Refining a minibinder against a Rha family transcriptional regulator

Target, a Rha family transcriptional regulator: MHKTKPKLIQLIHIAKQKLAMDEYSYRAMLERVTGKTSCKEMSVAELMKVEAEMEAKGFKKTSRRNHLPSRKSAVVKSRIAHKIRAIWIEMSKKGLVRDGSETALNKWVRGVVNPILTAQNKPLALNVGALNDQMAGLVLERLKKWQARGNV

Starting binder: SYEELKEFYEELRREFEAEMREFQRELEEQLRRLERNPTEEKREEYLEEVEAYKEVYQRRSRFLTGLAYDMFDEEEIRRLFQ

In silico complex, binder last:
């Protein structure tokens, strides 16, 4: 198996996403391992060192043909997002939520998760469908608790 | 070289576009089935898959954009995204 520079850069970006690294942490890791802040300037040997570092941090390579993020992972997140949306609409019908629109939901979701993501130095969320697994679960649990309080 | 990196990146972008077109065709089939036998359950399932399509598109687009910033300089990015 021959590793080429473009394929190594792609794999590193898959690893960055899987490890949920923010841009600052990613660039700092690149500089620590190679003295360079961009993969473009690296040799194949340097890129292999970066990949090895990311594997040591918990990245597990699942397939050589993983060119793009998985459809299955997105489908799972969409089902959680659907549950969140369903609860939001139900709460709106019962008057617990003033504005039942998707826009209002996403604004509330950002208020819940983005302070946490900022504290973790992670990329901010734009909408309920773009939440990572941890944040999607958090939002769902908070919404269920809110609904339960309003139903009693 | 730029040309070799460009060809690799464009192949990946073409793969993204082909997979998203396939996903879109699957949604169109699901919609046709819903129209032939409408139920609220099938309607909800279809809308969920539409949201999944949008989220996959957005996530993969962000991935490709981030990859470009690690493969190309600013001038090259302007050419690629022209």
């Amino acid at each position: 198996m021959h590793k080429t520079k473009p394929k190594l850069i792609q794999l590193i970006h898959i690893a960055k996403q899987k490890l949920a690294m923010d841009e600052y942490s990613y660039r700092a890791m690149l500089e620590r391992v190679t003295g360079k802040t961009s993969c473009k300037e690296m040799s194949v040997a340097e890129l292999m060192k970066v990949e090895a570092e990311m594997e040591a941090k918990g990245f597990k390579k699942t397939s050589r043909r993983n060119h793009l993020p998985s459809r299955k992972s997105a489908v799972v997140k969409s089902r959680i997002a659907h549950k969140i949306r369903a609860i939001w609409i139900e709460m709106s019908k019962k008057g617990l939520v003033r504005d039942g629109s998707e826009t209002a939901l996403n604004k509330w979701v950002r208020g819940v998760v983005n302070p946490i993501l900022t504290a973790q130095n992670k990329p901010l969320a734009l909408n309920v469908g773009a939440l990572n697994d941890q944040m999607a679960g958090l939002v769902l649990e908070r919404l269920k608790k809110w609904q339960a309080r309003g139903n009693v | 070289s730029y040309e070799e990196l460009k060809e690799f990146y464009e192949e990946l972008r073409r793969e993204f576009e082909a997979e998203m077109r396939e996903f879109q065709r699957e949604l169109e089939e699901q919609l046709r089935r819903l129209e032939r036998n409408p139920t609220e359950e099938k309607r909800e399932e279809y809308l969920e898959e539409v949201e999944a399509y949008k989220e996959v598109y957005q996530r993969r687009s962000r991935f490709l954009t981030g990859l470009a910033y690690d493969m190309f300089d600013e001038e090259e990015i302007r050419r690629l995204f022209q």

All structures and binding outcomes here are computed, and none has been measured.

1. The first design changes binder Phe8 to Ile, Glu19 to Gln and Glu55 to Gln. Phe8 rests against target Pro6, Lys7 and Gln10, while the glutamates only graze target Leu68 and Gly129, respectively. Grafting these replacements onto the starting binder greatly loosens its predicted grip. No reliable complex emerges to show why, and the starting sequence remains the working design.

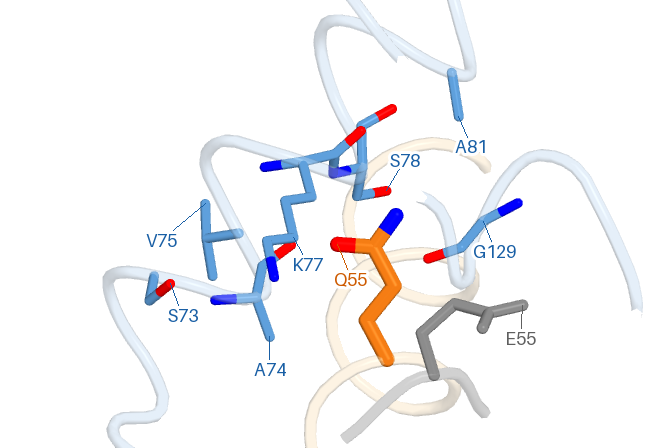
Binder Glu55 to Gln, overlaid on the earlier pose near target Lys77, Ser78 and Gly129, with the old side chain gray, the new one orange and target residues blue. Each close-up shows one of several predicted models, with close polar atoms joined by dashes; some don't hold up in repeat predictions, and the text doesn't count them.

2. Binder Leu67 lies against target Ile9 and His13, and binder Glu76 forms a salt bridge with target Lys40. For Leu67 to Tyr with Glu76 to Ala, the predicted result is a regression from the working design. The binder's placement becomes uncertain. Tyrosine may crowd a site suited to leucine, or the lost charge pair may matter, and neither replacement is kept.

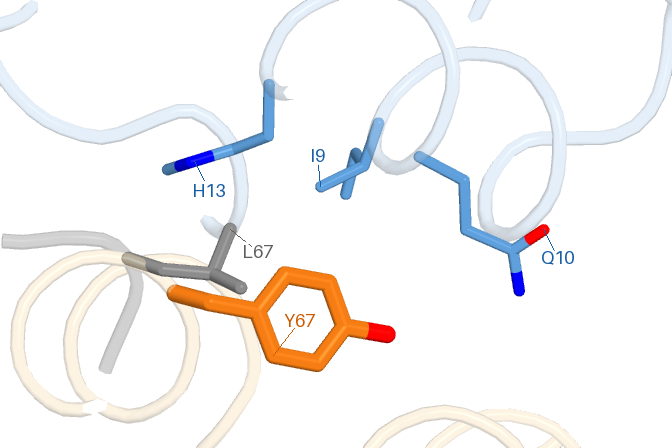
Binder Leu67 to Tyr beside target Ile9, Gln10 and His13.

3. This design changes binder Glu15 to Asp, Glu19 to Arg, Phe63 to Lys and Phe72 to Met. Glu15 touches target His67, and Phe63 nestles among target His13, Ile14, Leu68 and Pro69; the other two make little contact. If these replacements are introduced, binding is predicted to weaken sharply, so they are dropped. There is no dependable structure, but burying a charged lysine in a largely hydrophobic patch is a plausible cost.

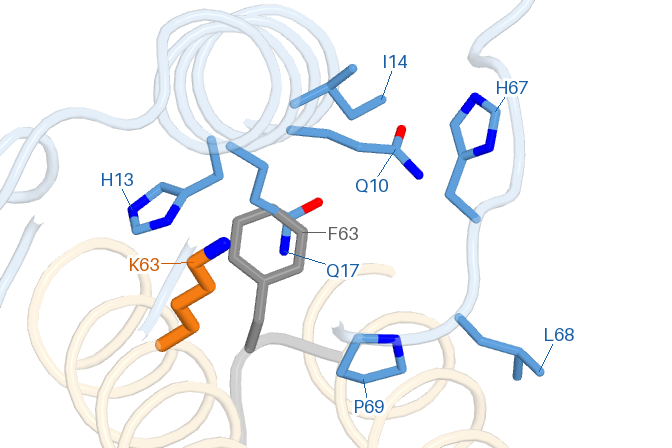
Binder Phe63 to Lys among target His13, Ile14, Leu68 and Pro69.

4. Next come binder Phe23 to Trp, Glu44 to Thr, Glu51 to Tyr and Asp70 to Trp. Phe23 leans on target Arg71, and the glutamates make little or no contact. Asp70 hydrogen-bonds to target His13, Tyr26, Ser38 and the Cys39 backbone, and pairs with target Arg27. Together the replacements may render the binder far less potent, by prediction, and all are discarded. No clear binding mode remains, possibly because tryptophan cannot reproduce the carboxylate's polar network.

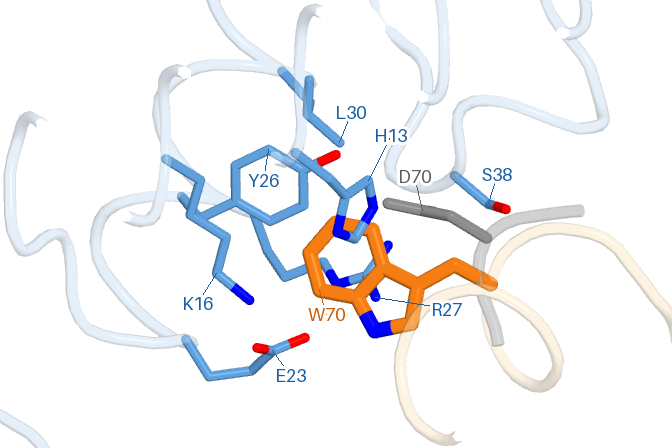
Binder Asp70 to Trp, overlaid on the earlier pose near target His13, Tyr26, Arg27 and Ser38.

5. Here binder Leu12 to Phe joins Glu48 to Arg, Leu67 to Phe and Asp70 to Glu. Leu12 touches target Gln10 and His67, Glu48 pairs with target Arg79, and Leu67 and Asp70 both meet target His13. If these are engineered in, the target is expected to find the binder a much looser partner, and the working design stands. With no trustworthy complex, the suspects include repulsion from target Arg79 and oversized side chains around target His13.

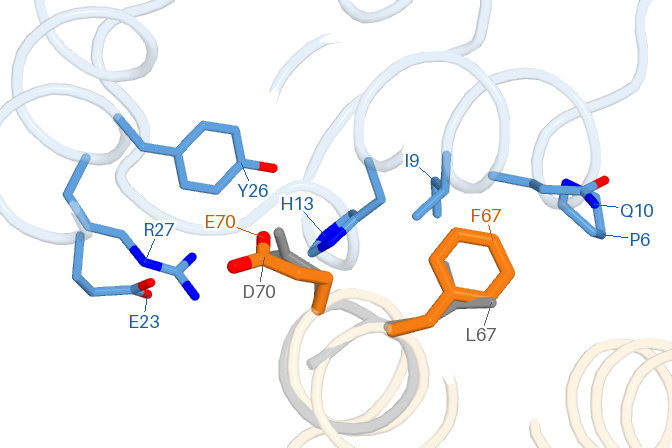
Binder Asp70 to Glu and Leu67 to Phe, overlaid on the earlier pose near target Ile9, His13, Tyr26 and Arg27.

6. In the binder's first helix, Tyr2 has no lasting target contact and Phe23 touches target Arg71. Swap Tyr2 to Phe and Phe23 to Trp, and the binder ends up stronger in the prediction, becoming the working design. Trp23 still meets target Arg71, but the binder shifts. Its Glu49 now pairs with that arginine and its Glu51 hydrogen-bonds to target Ser78 and His82, while its Leu12 loses contact. The broad indole may suit arginine's flat, charged group, although neither replacement is tested alone.

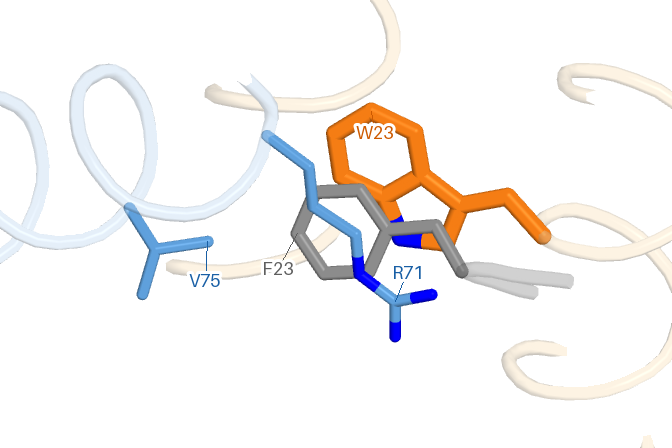
Binder Phe23 to Trp beside target Arg71 and Val75.

7. Binder Phe8 to Val and Trp23 to Met remove two rings, the first lying on target Pro6, Lys7 and Gln10, the second on target Arg71. Grafting both onto the working design loosens its modelled grip severely, and neither is retained. The binder has no well-defined placement. Losing the aromatic face against the arginine may contribute, but this design cannot separate the two effects.

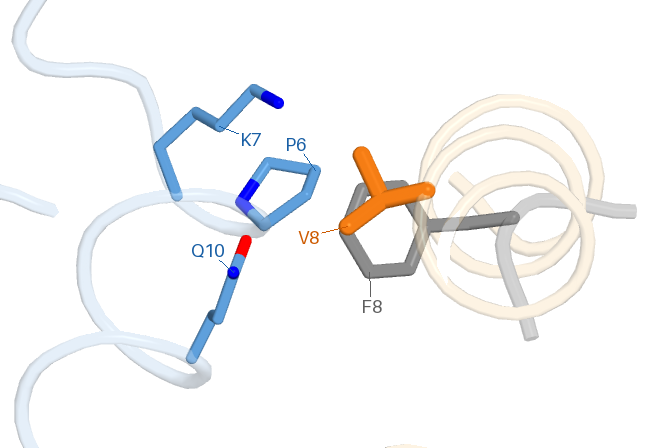
Binder Phe8 to Val beside target Pro6, Lys7 and Gln10.

8. Binder Leu5 touches target Pro6, Ala52 fits against target Ala74 and Val75, and Asp70 holds its polar network. For Leu5 to Asn, Ala52 to Glu and Asp70 to Ala, the computed verdict is a large regression, so the working design stays. No convincing complex forms. Each replacement could hurt, by losing a nonpolar contact, forcing charge into a tight spot or deleting hydrogen bonds, respectively.

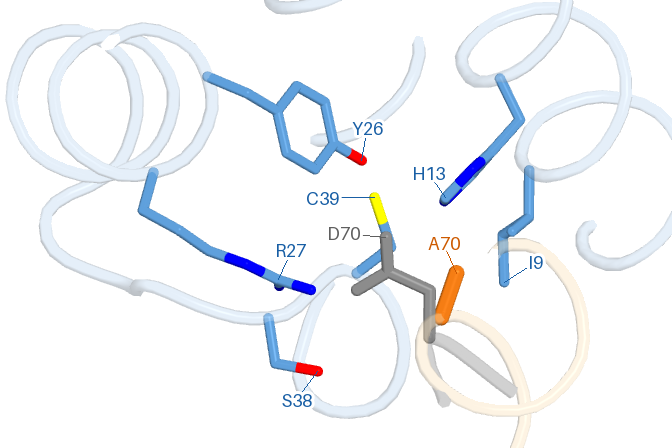
Binder Asp70 to Ala, overlaid on the earlier pose near target His13, Tyr26, Arg27 and Ser38.

9. This design pairs binder Val56 to Ala with Asp70 to Leu. Val56 only brushes target Pro69, Ser70 and Ala74, whereas Asp70 bonds to target His13, Tyr26, Arg27 and Ser38. If both are introduced, binding is expected to weaken greatly, and they are set aside. The geometry is unresolved, but leucine resembles aspartate in shape and lacks its charge, suggesting that filling this site is not enough.

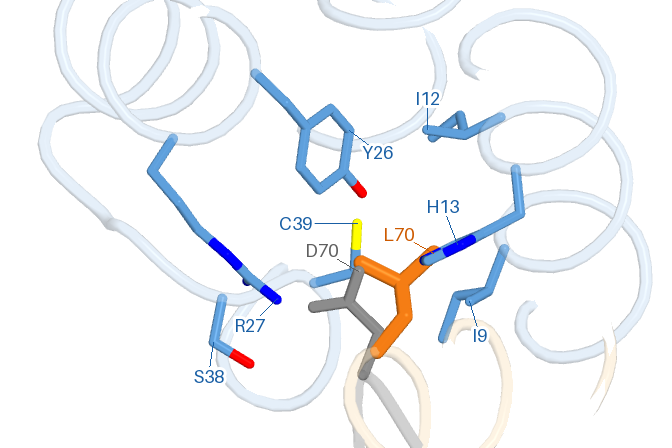
Binder Asp70 to Leu, overlaid on the earlier pose near target His13, Tyr26, Arg27 and Cys39.

10. The binder's second helix receives Glu48 to Met, Glu49 to Ile, Ala52 to Ser and Phe63 to Leu. The glutamates pair with target Arg79 and Arg71, Ala52 meets target Ala74 and Val75, and Phe63 touches target Gln10, His13, Ile14 and Leu68. These replacements may render the binder less potent, as modelled, and are not kept. In a shifted pose, Met48 meets target Lys77 and Gly129, Ile49 meets target Ser78, Ser52 hardly engages, and Leu63 retains only target His13 and Ile14. Lost salt bridges and reduced packing probably share the blame.

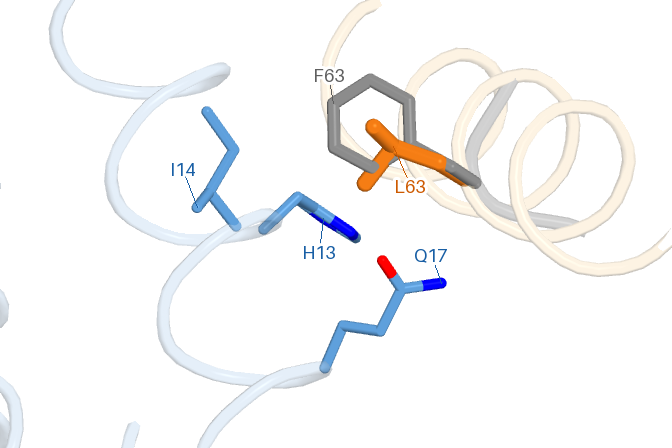
Binder Phe63 to Leu near target His13, Ile14 and Gln17, with the old binder overlaid on the new pose.

11. Now binder Trp23 to Lys accompanies Glu29 to Pro, Gly66 to Asp and Met71 to Leu. Trp23 touches target Arg71, Glu29 has no steady partner, Gly66 skims target His13, and Met71 covers target Pro6 and Ile9. If these are engineered in, the target is predicted to find a looser partner, so the working design holds. The binder moves and Lys23 disengages, though Leu71 preserves methionine's contacts. Asp66 pairs with target Lys16 but approaches the negative target Glu23. Charge repulsion, the missing ring and a helix-disrupting proline could all contribute.

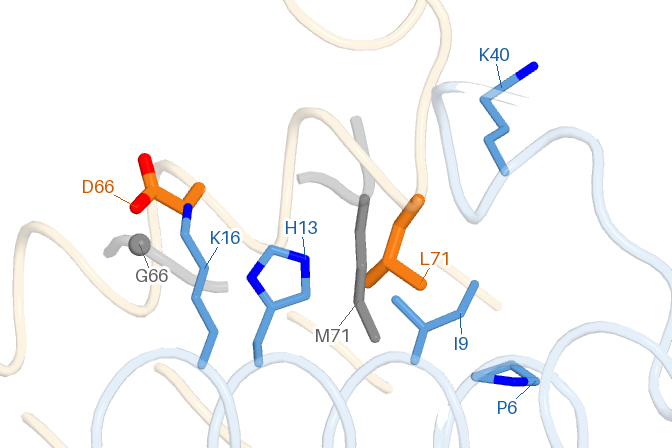
Binder Met71 to Leu and Gly66 to Asp near target Pro6, Ile9, His13 and Lys16.

12. Binder Leu5 touches target Pro6, Glu26 pairs with target Arg71, and Tyr69 grazes target Ser38 and Lys40. Swap Leu5 to Phe, Glu26 to Asp and Tyr69 to Arg, and predicted binding ends up stronger, making this the working design. Phe5 spans target Lys5, Pro6 and Ile9, Asp26 keeps the salt bridge and also presses against target Arg71, and Arg69 stays peripheral. Wider coverage by the ring is a plausible benefit, though no replacement is isolated.

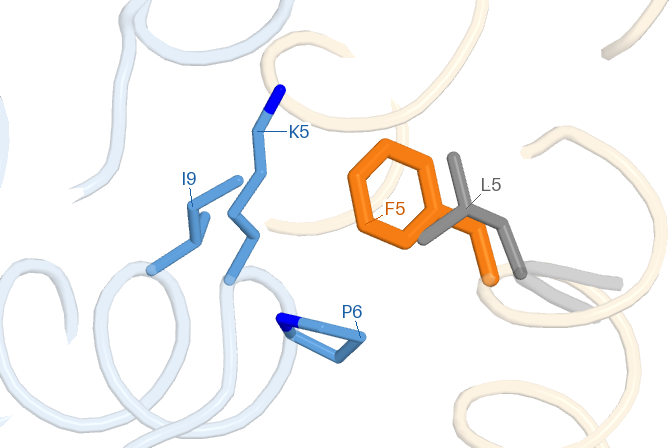
Binder Leu5 to Phe beside target Lys5, Pro6 and Ile9.

13. The next design changes binder Phe5 to Tyr and Arg59 to Glu. Phe5 covers target Lys5, Pro6 and Ile9, while Arg59 touches target Gln17 and Pro69 near the positive target Lys77. Grafting these on leaves the predicted grip about the same, and they are not adopted. Tyr5 loses target Ile9, and Glu59 scarcely reaches the target. Relief of charge repulsion may offset the reduced packing.

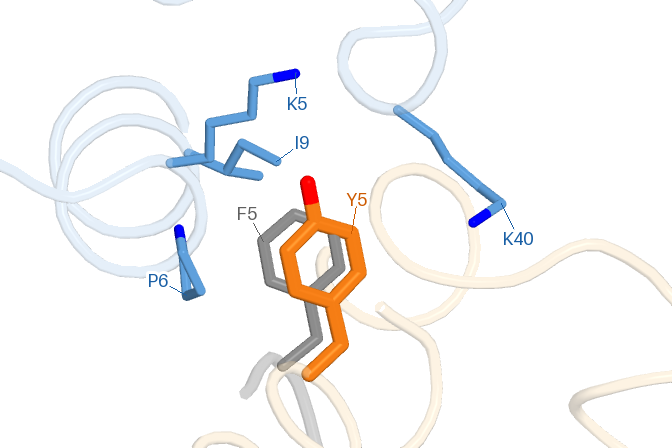
Binder Phe5 to Tyr near target Lys5, Pro6, Ile9 and Lys40.

14. Binder Phe8 lies on target Pro6, Lys7 and Gln10, and Glu48 engages target Ser78, Arg79 and His82; binder Leu31 and Gln58 have no steady contact. For Phe8 to Val, Leu31 to Arg, Glu48 to Ile and Gln58 to Asn, the prediction is an improvement, and all enter the working design. Val8 touches only target Pro6. Ile48 lies against target Ser78, Arg79 and His82, while binder Glu45 takes over the salt bridge, perhaps allowing packing and charge pairing together. That Val8 is tolerated here points toward Trp23 to Met as the problem in design 7.

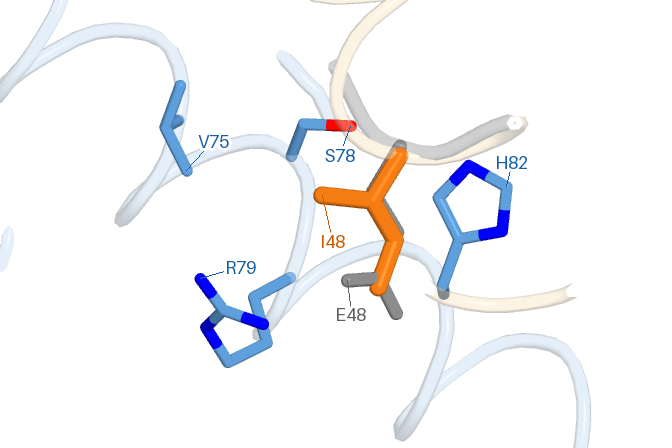
Binder Glu48 to Ile beside target Val75, Ser78, Arg79 and His82.

15. This design combines binder Glu4 to Gln, Val8 to Lys, Ala52 to Ser and Phe63 to Tyr. Glu4 and Val8 touch target Pro6, Ala52 meets target Ala74 and Val75, and Phe63 meets target His13, Ile14 and Leu68. If these are introduced, computed binding weakens sharply, and they are dropped. Gln4 and Lys8 let go of the proline. Ser52 and Tyr63 keep their neighbours, with Ser52 adding hydrogen bonds to the target backbone. The contacts hardly explain so large a loss, though burying hydroxyl groups may be costly.

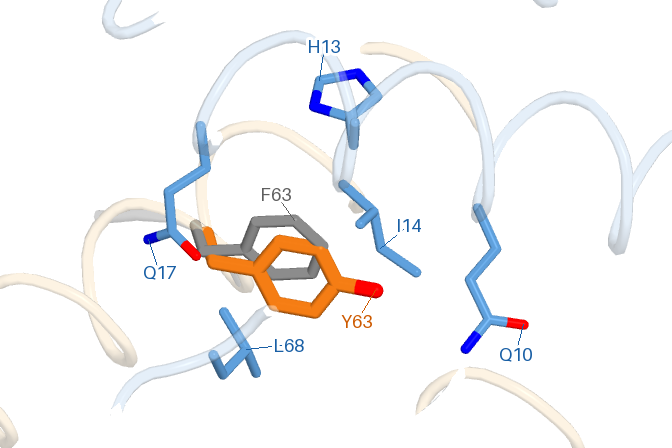
Binder Phe63 to Tyr among target His13, Ile14, Gln17 and Leu68.

16. Binder Val8 touches target Pro6, Asp26 pairs with target Arg71, and Leu47 brushes target His82. Val8 to Leu, Asp26 to Tyr and Leu47 to Ser may render the binder less potent, by prediction, so the working design is unchanged. Leu8 adds target Lys7 and Ser47 has no steady contact. The binder repositions, its new Tyr26 meeting target Arg79, His82 and Lys83 as its Trp23 leaves target Arg71. Losing the hold on that arginine is a likely cause.

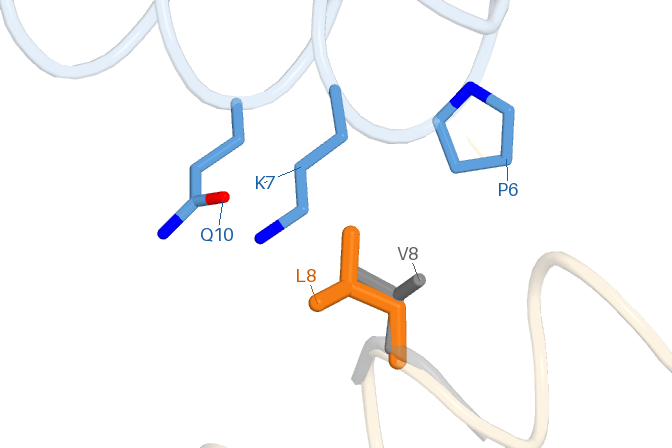
Binder Val8 to Leu near target Pro6, Lys7 and Gln10, with the old binder overlaid on the new pose.

17. Binder Glu4 rests on target Pro6, Arg59 on target Pro69, and the binder's loop residue Phe72 just reaches target Lys40. If Glu4 to Arg, Arg59 to Glu and Phe72 to Ala are engineered in, the target is expected to find a far looser partner, and none is kept. No reliable complex is available. Since Glu59 is tolerated in design 13, suspicion falls on added positive charge near the target's lysines, or on lost support for the binder's fold from Phe72.

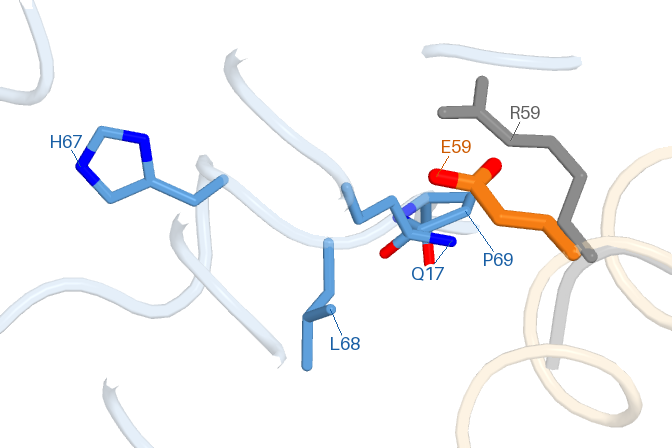
Binder Arg59 to Glu, overlaid on the earlier pose near target Gln17, Leu68 and Pro69.

The best overall is design 14, predicted to bind far better than the start. It carries Tyr2 to Phe, Leu5 to Phe, Phe8 to Val, Phe23 to Trp, Glu26 to Asp, Leu31 to Arg, Glu48 to Ile, Gln58 to Asn and Tyr69 to Arg.

Final binder: SFEEFKEVYEELRREFEAEMREWQRDLEEQRRRLERNPTEEKREEYLIEVEAYKEVYNRRSRFLTGLARDMFDEEEIRRLFQ

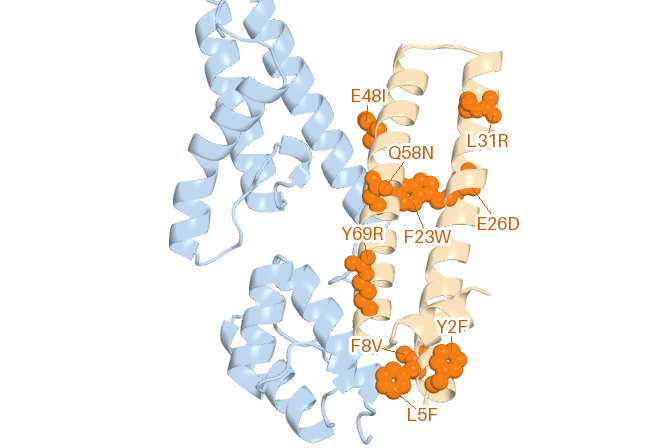
The whole final complex, with the target pale blue, the binder pale orange and side chains that differ from the start as orange spheres.

The predictions favor a polar anchor flanked by hydrophobic packing, though every inference comes from replacements made in groups. The anchor is binder Asp70, which bonds to target His13, Tyr26, Arg27 and Ser38; every design replacing it fares far worse, even with glutamate. Nearby, binder Phe63 and Leu67 suit the patch formed by target Ile9, His13, Ile14 and Leu68. Target Pro6 is well covered by nonpolar side chains at binder positions 5, 8 and 71, with a ring favored at 5 and valine sufficient at 8.

Along the target's basic helix, the predictions favor binder Trp23, Asp26 and Glu49 around target Arg71, and a small Ala52 against target Ala74 and Val75. Binder Ile48 supplies packing, while Glu45 and Glu51 pair with target Arg79 and Arg85. They argue against losing the carboxylate at binder position 70, removing the ring at 23, stripping the acids around target Arg71, or putting polar or charged side chains at binder positions 8, 52 and 63.